The target is an FHA domain-containing protein.

Target sequence: MHTAIGPFTLEFWKEGRTRERRSGLRGTVPEFGEVVLTAPLPLKHTPGSVVSEVRGPSIPTAVFETRGIHTDATDLPTLNGSTLRVGDALVHLRRNRFGLTLRARALHFRYGGDHYRLRAVSRKRFVLTRRADDEDPGVALTAKQSGLGGGRKLVVRTTGRAVAADIALVALFAGVDRAPLTRGGAVRAALGRSARLLAESQA

Starting binder sequence: HDEDLTPEQKRRRFERQATKIFLQAVKALIIVLQDFIDNPDGDDEEEFELLLRAHADFFQLLYDAYKANQ

In silico complex, binder last:
Amino acid sequence: MHTAIGPFTLEFWKEGRTRERRSGLRGTVPEFGEVVLTAPLPLKHTPGSVVSEVRGPSIPTAVFETRGIHTDATDLPTLNGSTLRVGDALVHLRRNRFGLTLRARALHFRYGGDHYRLRAVSRKRFVLTRRADDEDPGVALTAKQSGLGGGRKLVVRTTGRAVAADIALVALFAGVDRAPLTRGGAVRAALGRSARLLAESQA
Amino acid sequence: HDEDLTPEQKRRRFERQATKIFLQAVKALIIVLQDFIDNPDGDDEEEFELLLRAHADFFQLLYDAYKANQ
């Protein structure tokens, strides 16, 4: 069911004791009910995996997991060595690691026969789109995070018509390290390659 | 092979490679800056400052390497 919805907000939550402490963002989305993102705590590092998860009574469960050893300072799952699952479906992610523009670096994936694109405008702003076709008006979900590390609040504005999966995905990506998709990510990748070539030339 | 080159030949090789690397970095910078111009919506002032700083640091690194090989 494709639904036109107004803007919605998810806010920081935290529960539990130190060993079992959980936190993330949550709120009520009209027509879709409660939406809860559970994201890793900033001080919690797990060498084997880092996981963010979205749950709600009227949306599919969505899980983003990064496995392996991390050299990044982020506490969130990253795009390298990652797995996205929506409901029972394993979703394959595709991106051009050599792209220099936001469009070229955008994350692409398919779910339920629909094509999705995630574009990271900045560290705290991103846009998730589901492509329109003859039967589907499509959706654009424009998300802005606020607070330290983006962890206090997520405001989402909608254009087009949403389905339950769209809500799960936009909330989930608030708990994913999107830095590689930004212009800053493009610059770091390009200059990093250049710096390595320069070092090799001095040998 | 590298051991077959005179010091002058090694210097010229380095200069050609450094020039190619400089051009590649400049081309990347131009594309990123043009994207800023063409797609201004939602740009974060902090992101732009970080981009400028990264390029300044890289060009300083390139200059230092060039001077070290003169």

Every structure here is modelled and every binding outcome is predicted from it, not measured.

The first candidate changes binder leucine 62 to methionine, and computed binding holds steady. Both side chains reach from the binder's second helix to target Leu198, so one flexible hydrophobic residue seems able to replace another here. The starting design remains the parent sequence.

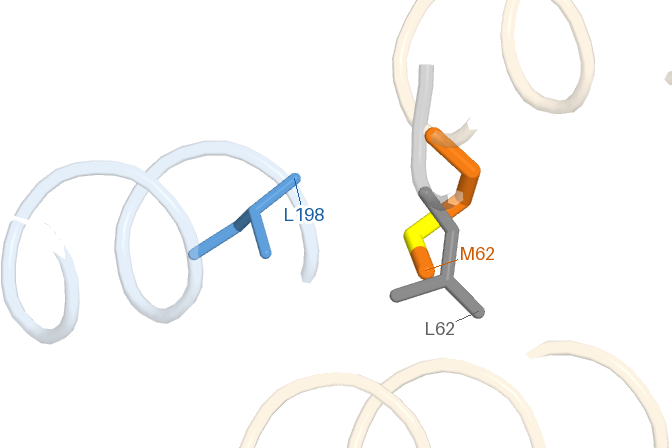
Leucine 62 to methionine beside target Leu198, with the old side chain gray, the new one orange and the target blue. These views use one predicted model apiece and draw its polar contacts as dashes; only those that persist from model to model count as bonds in the text.

Next, asparagine 39 to aspartate is paired with leucine 61 to glutamate. Computed binding goes down sharply. In the parent sequence, the loop backbone at Asn39 hydrogen-bonds to target Arg183, and Leu61 rests against target Leu198. The candidate has no reliable bound arrangement to inspect. A charge beside that leucine is a plausible cost, but neither mutation is tested alone, and both are dropped.

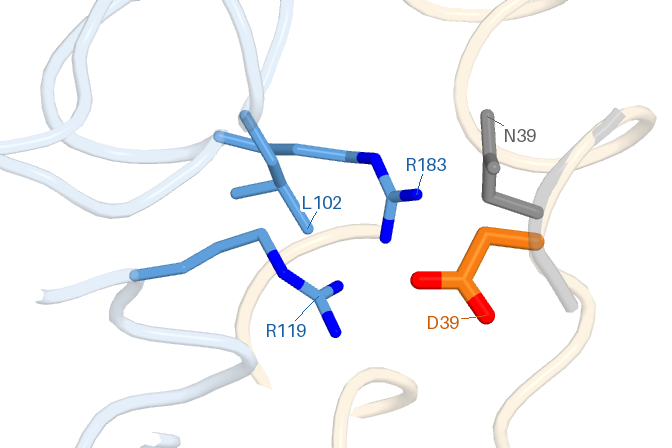
Asparagine 39 to aspartate, overlaid on the parent's pose, with target Leu102, Arg119 and Arg183.

With isoleucine 31 to arginine, computed binding goes far down. Ile31, on the binder's first helix, lies against target Leu100, whereas the arginine version cannot be placed with confidence. That hydrophobic spot probably accommodates a long, charged side chain poorly, and isoleucine stays.

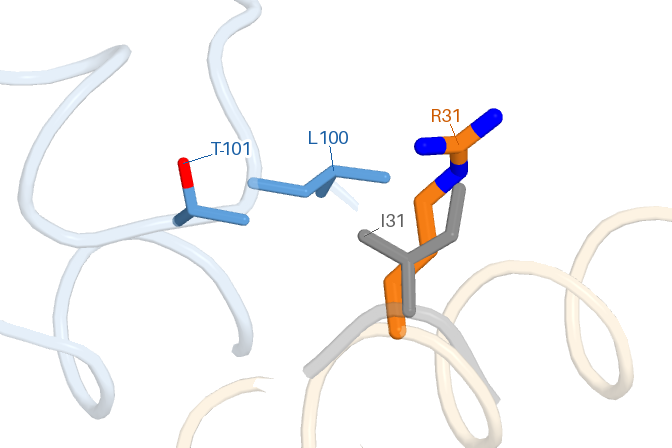
Isoleucine 31 to arginine, overlaid on the parent's pose, with target Leu100 and Thr101.

Changing aspartate 64 to glutamate leaves computed binding about where it was. Neither residue makes lasting contact with the target from this second-helix position, and the charge is preserved. The parent sequence is kept.

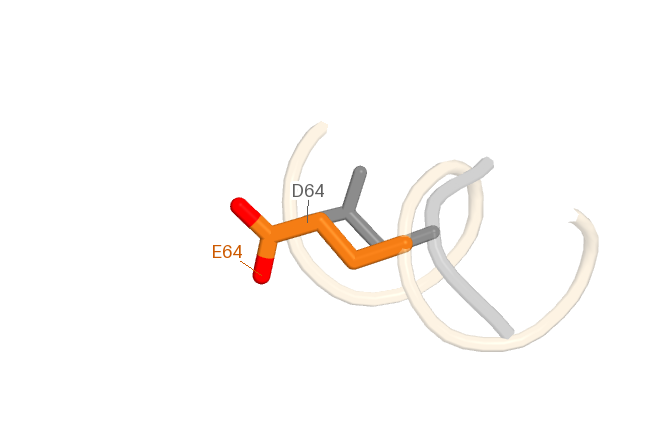
Aspartate 64 to glutamate, with no target residue near enough to draw.

Leucine 51 to valine comes next, and computed binding goes up by a large margin. Leu51, on the binder's second helix, touches target Val187. Valine keeps that contact and adds target Arg183, while binder Glu47 gains contact with target Thr182. The shorter side chain may let the helix settle closer to the target. This candidate becomes the parent sequence.

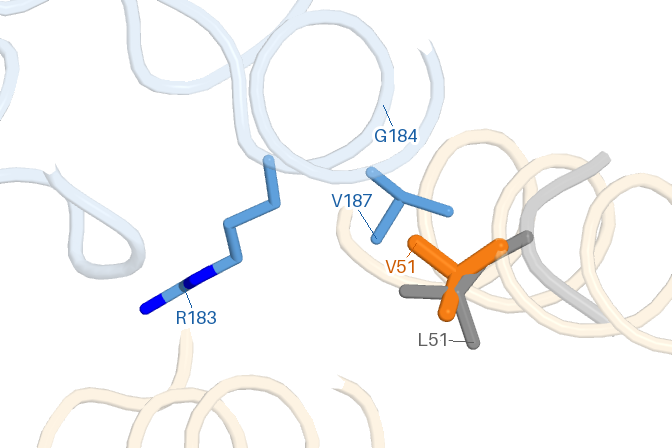
Leucine 51 to valine, with target Arg183, Gly184 and Val187.

When the mutation is aspartate 35 to glutamate, computed binding goes down steeply. From the first helix, Asp35 forms a salt bridge with target Arg183 and a hydrogen bond to the backbone of target Leu102. Glutamate still touches the target's Thr101 and Arg183 but loses both of those interactions. Since the charge is identical, the likely problem is geometry: one extra methylene displaces the carboxylate. Aspartate is retained.

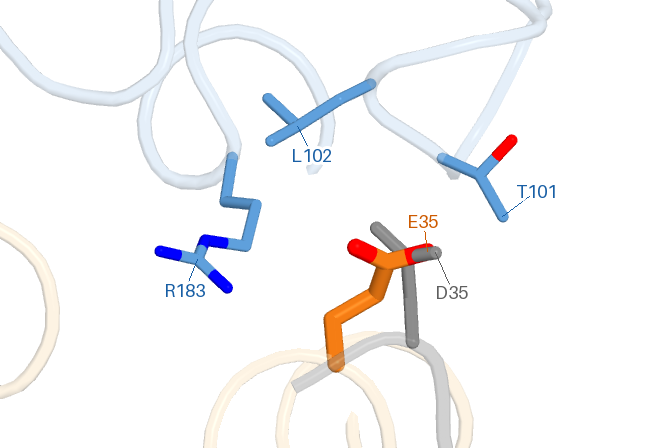
Aspartate 35 to glutamate, with target Thr101, Leu102 and Arg183.

Phenylalanine 14 to aspartate sends computed binding far down. The ring, on the binder's first helix, lies across target Leu198, Ser201 and Gln202, and with aspartate no dependable complex emerges. A small, charged group presumably cannot replace that broad nonpolar surface, so the parent sequence stands.

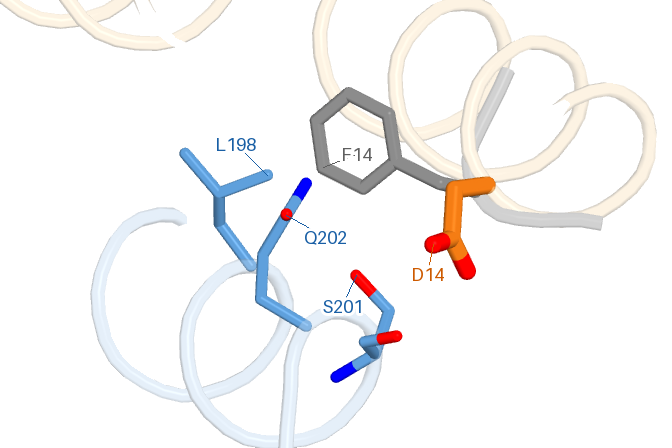
Phenylalanine 14 to aspartate, with target Leu198, Ser201 and Gln202.

The next candidate combines glycine 42 to glutamate with aspartate 43 to phenylalanine, and computed binding goes up. Both sit in the loop between the binder's helices. Where glycine had no stable contact, Glu42 lies against target Leu102 and Val121, forms a salt bridge with target Arg119 and hydrogen-bonds through its backbone to target Arg183. Position 43 exchanges its salt bridge with target Arg125 for a backbone hydrogen bond. The loop's new contacts appear to outweigh those it gives up, though neither mutation can be credited alone. Both enter the parent sequence.

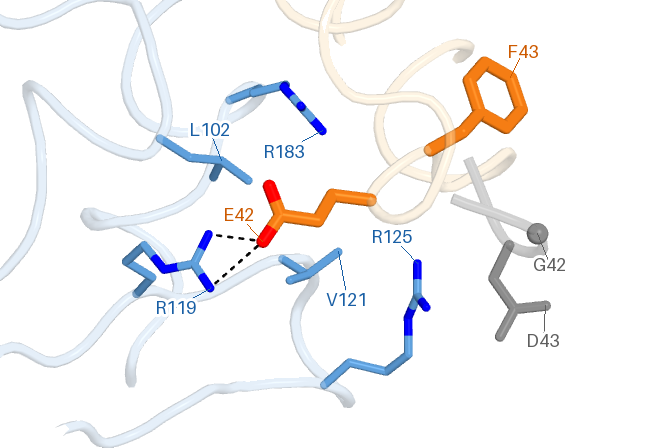
Glycine 42 to glutamate and aspartate 43 to phenylalanine, with the old binder overlaid on the new pose near target Leu102, Arg119, Val121, Arg125 and Arg183.

Phenylalanine 14 to aspartate is now tried with glutamate 47 to tryptophan. Computed binding goes down heavily. Binder Glu47 hydrogen-bonds to target Thr182 and the backbone of target Gly184, which tryptophan is unlikely to reproduce. However, the candidate yields no trustworthy pose, and Asp14 already caused a large drop alone, so the tryptophan's effect is unknown. Neither is kept.

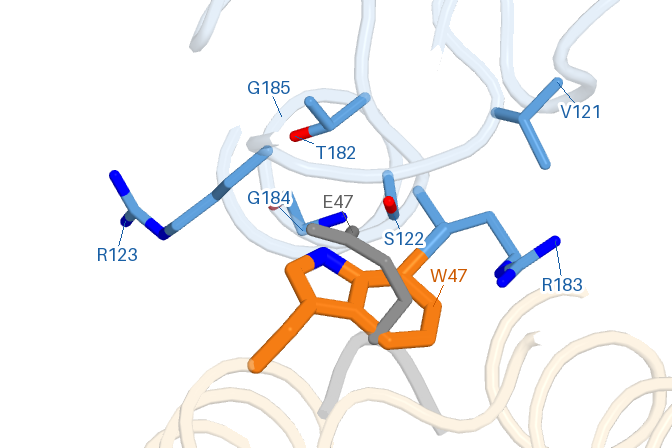
Glutamate 47 to tryptophan, with target Val121 through Arg123 and Thr182 through Gly185.

Pairing valine 32 to glutamate with histidine 55 to tyrosine takes computed binding a long way down. Binder Val32 nestles among target Leu100, Arg183 and Val187. Glutamate instead makes a salt bridge with that arginine and a hydrogen bond to the target's Leu102 backbone, while binder Ile31 loses target Leu100. Tyr55 keeps the histidine's target partners, Val187 and Leu191. The polar gains may fail to repay the lost hydrophobic packing, although the tyrosine could also contribute. The pair is discarded.

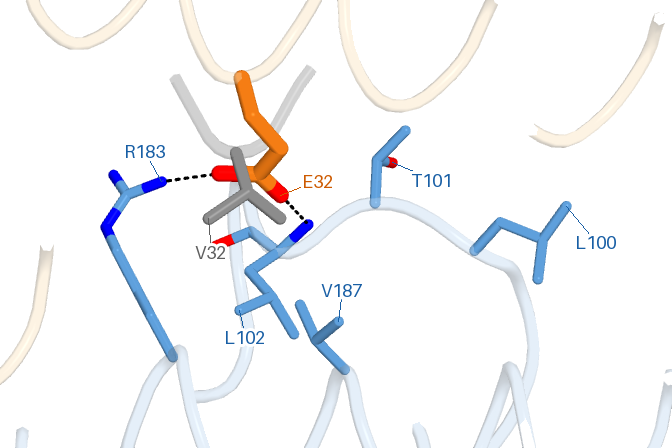
Valine 32 to glutamate, with target Leu100, Thr101, Leu102, Arg183 and Val187.

With phenylalanine 43 to aspartate and alanine 54 to methionine, computed binding is essentially unchanged. On the binder's second helix, Ala54 only grazes the target, whereas methionine reaches target Gly184, Val187 and Arg188. Binder Asp43 forms salt bridges with target Arg125 and Lys144, but its neighbour Glu42 loses target Leu102, Arg119 and Val121. Gains and losses may cancel, and the parent sequence stays.

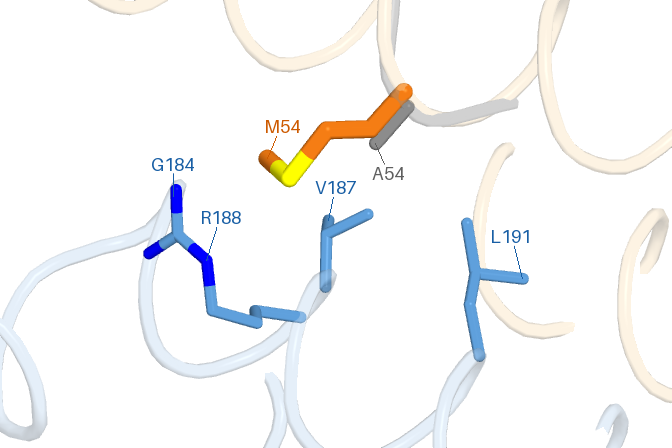
Alanine 54 to methionine, with target Gly184, Val187, Arg188 and Leu191.

Arginine 13 to tyrosine, together with phenylalanine 36 to isoleucine, makes no real difference to computed binding. Both are on the first helix. Arg13 merely brushes target Ala203, and tyrosine finds no steady partner. Isoleucine leans on target Arg183 as phenylalanine did, suggesting that this contact does not require a ring. Neither mutation is adopted.

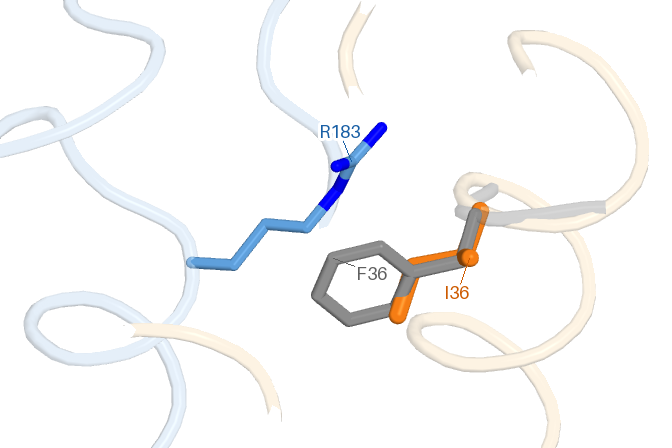
Phenylalanine 36 to isoleucine, beside target Arg183.

Another candidate joins alanine 28 to asparagine with alanine 54 to methionine, and computed binding goes up. Asn28, on the binder's first helix, touches target Leu100 as alanine did, while binder Met54 again spreads over target Gly184, Val187 and Arg188. That added packing, this time with the binder's Glu42 contacts intact, is a reasonable explanation, but methionine is never tested alone. Both mutations pass into the parent sequence.

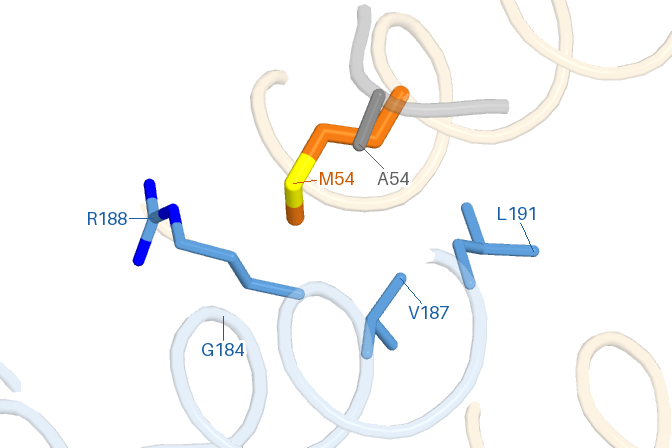
Alanine 54 to methionine in this candidate, with target Gly184, Val187, Arg188 and Leu191.

For glutamine 17 to serine plus phenylalanine 58 to leucine, computed binding goes down. Serine hardly reaches target Ser201, which glutamine contacts from the first helix. On the second helix, Phe58 covers target Leu191, Ser194 and Ala195, but leucine retains only Leu191. Binder Leu61 and Ala65 also lose target Leu198. The smaller side chains seem to loosen the fit along the target helix, and they are not carried forward.

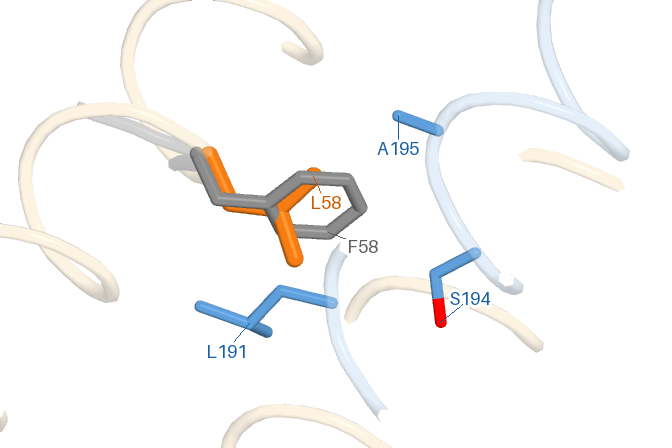
Phenylalanine 58 to leucine, with target Leu191, Ser194 and Ala195.

Glutamine 9 to glutamate with histidine 55 to phenylalanine leaves computed binding level. Position 9, on the first helix, has no persistent target contact in either form. Phenylalanine meets target Val187 and Leu191 just as histidine does, so either ring appears to serve. The parent sequence is unchanged.

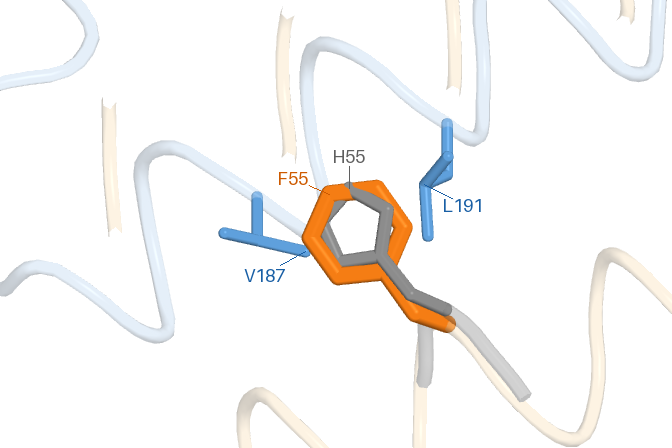
Histidine 55 to phenylalanine, with target Val187 and Leu191.

Combining phenylalanine 36 to isoleucine with phenylalanine 58 to tryptophan brings computed binding down. Ile36 still touches target Arg183, and tryptophan adds target Leu198 to the old ring's contacts. Yet binder Val32 loses target Leu100 and Val187, and binder His55 loses target Leu191. Because Ile36 was tolerated in an earlier pairing, the bulkier ring may be disturbing the fit, though this is not tested separately. Both mutations are set aside.

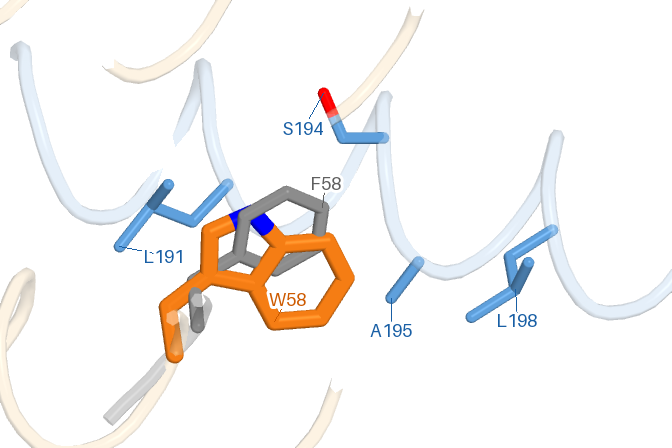
Phenylalanine 58 to tryptophan, with target Leu191, Ser194, Ala195 and Leu198.

Leucine 50 to glutamate is tried with histidine 55 to phenylalanine, and computed binding stays about the same. Leu50 only skims the target from the second helix, whereas glutamate forms salt bridges with target Arg123 and Arg188. Position 55 keeps its partners, but binder Glu47 loses its hydrogen bond to target Thr182. That loss, or the cost of drawing charges out of water, may offset the new bridges. The parent sequence is retained.

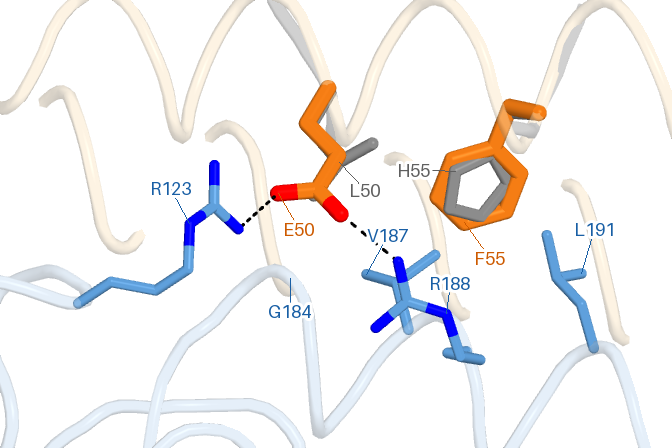
Histidine 55 to phenylalanine and leucine 50 to glutamate, with target Arg123, Gly184, Val187, Arg188 and Leu191.

The best design overall carries alanine 28 to asparagine, glycine 42 to glutamate, aspartate 43 to phenylalanine, leucine 51 to valine and alanine 54 to methionine. Its computed binding is far above that of the start, and its interface is predicted with confidence.

Final binder sequence: HDEDLTPEQKRRRFERQATKIFLQAVKNLIIVLQDFIDNPDEFDEEEFELVLRMHADFFQLLYDAYKANQ

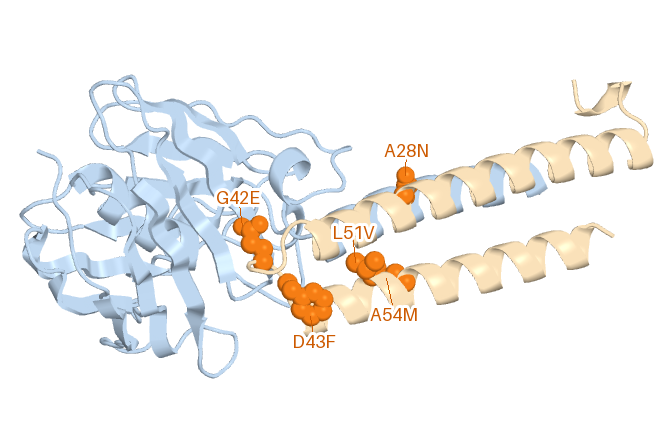
The final complex, with the target pale blue, the binder pale orange and the side chains that differ from the start as orange spheres.

Against this target, the predictions favor closely fitted, largely nonpolar packing along the target helix from Val187 to Gln202. The binder supplies it with Phe14 and Phe58, a compact valine at 51, a ring at 55 and hydrophobic residues at 61 and 62. Its Ile31 and Val32 cover target Leu100, and position 35 needs the short reach of aspartate to engage both target Arg183 and the target's Leu102 backbone. The predictions also favor two binder pairs: Glu42 with Phe43, facing target Arg119 and Arg125, and Asn28 with Met54, the methionine reaching target Arg188.

They argue against aspartate at binder position 14, arginine at 31 and glutamate at 35. Less certainly, because the evidence comes from paired mutations, they disfavor negative charge at 32 or 61 and a smaller or larger side chain at 58. Extra salt bridges do not reliably raise computed binding, so the favored binder adds polar contacts while leaving its hydrophobic packing intact.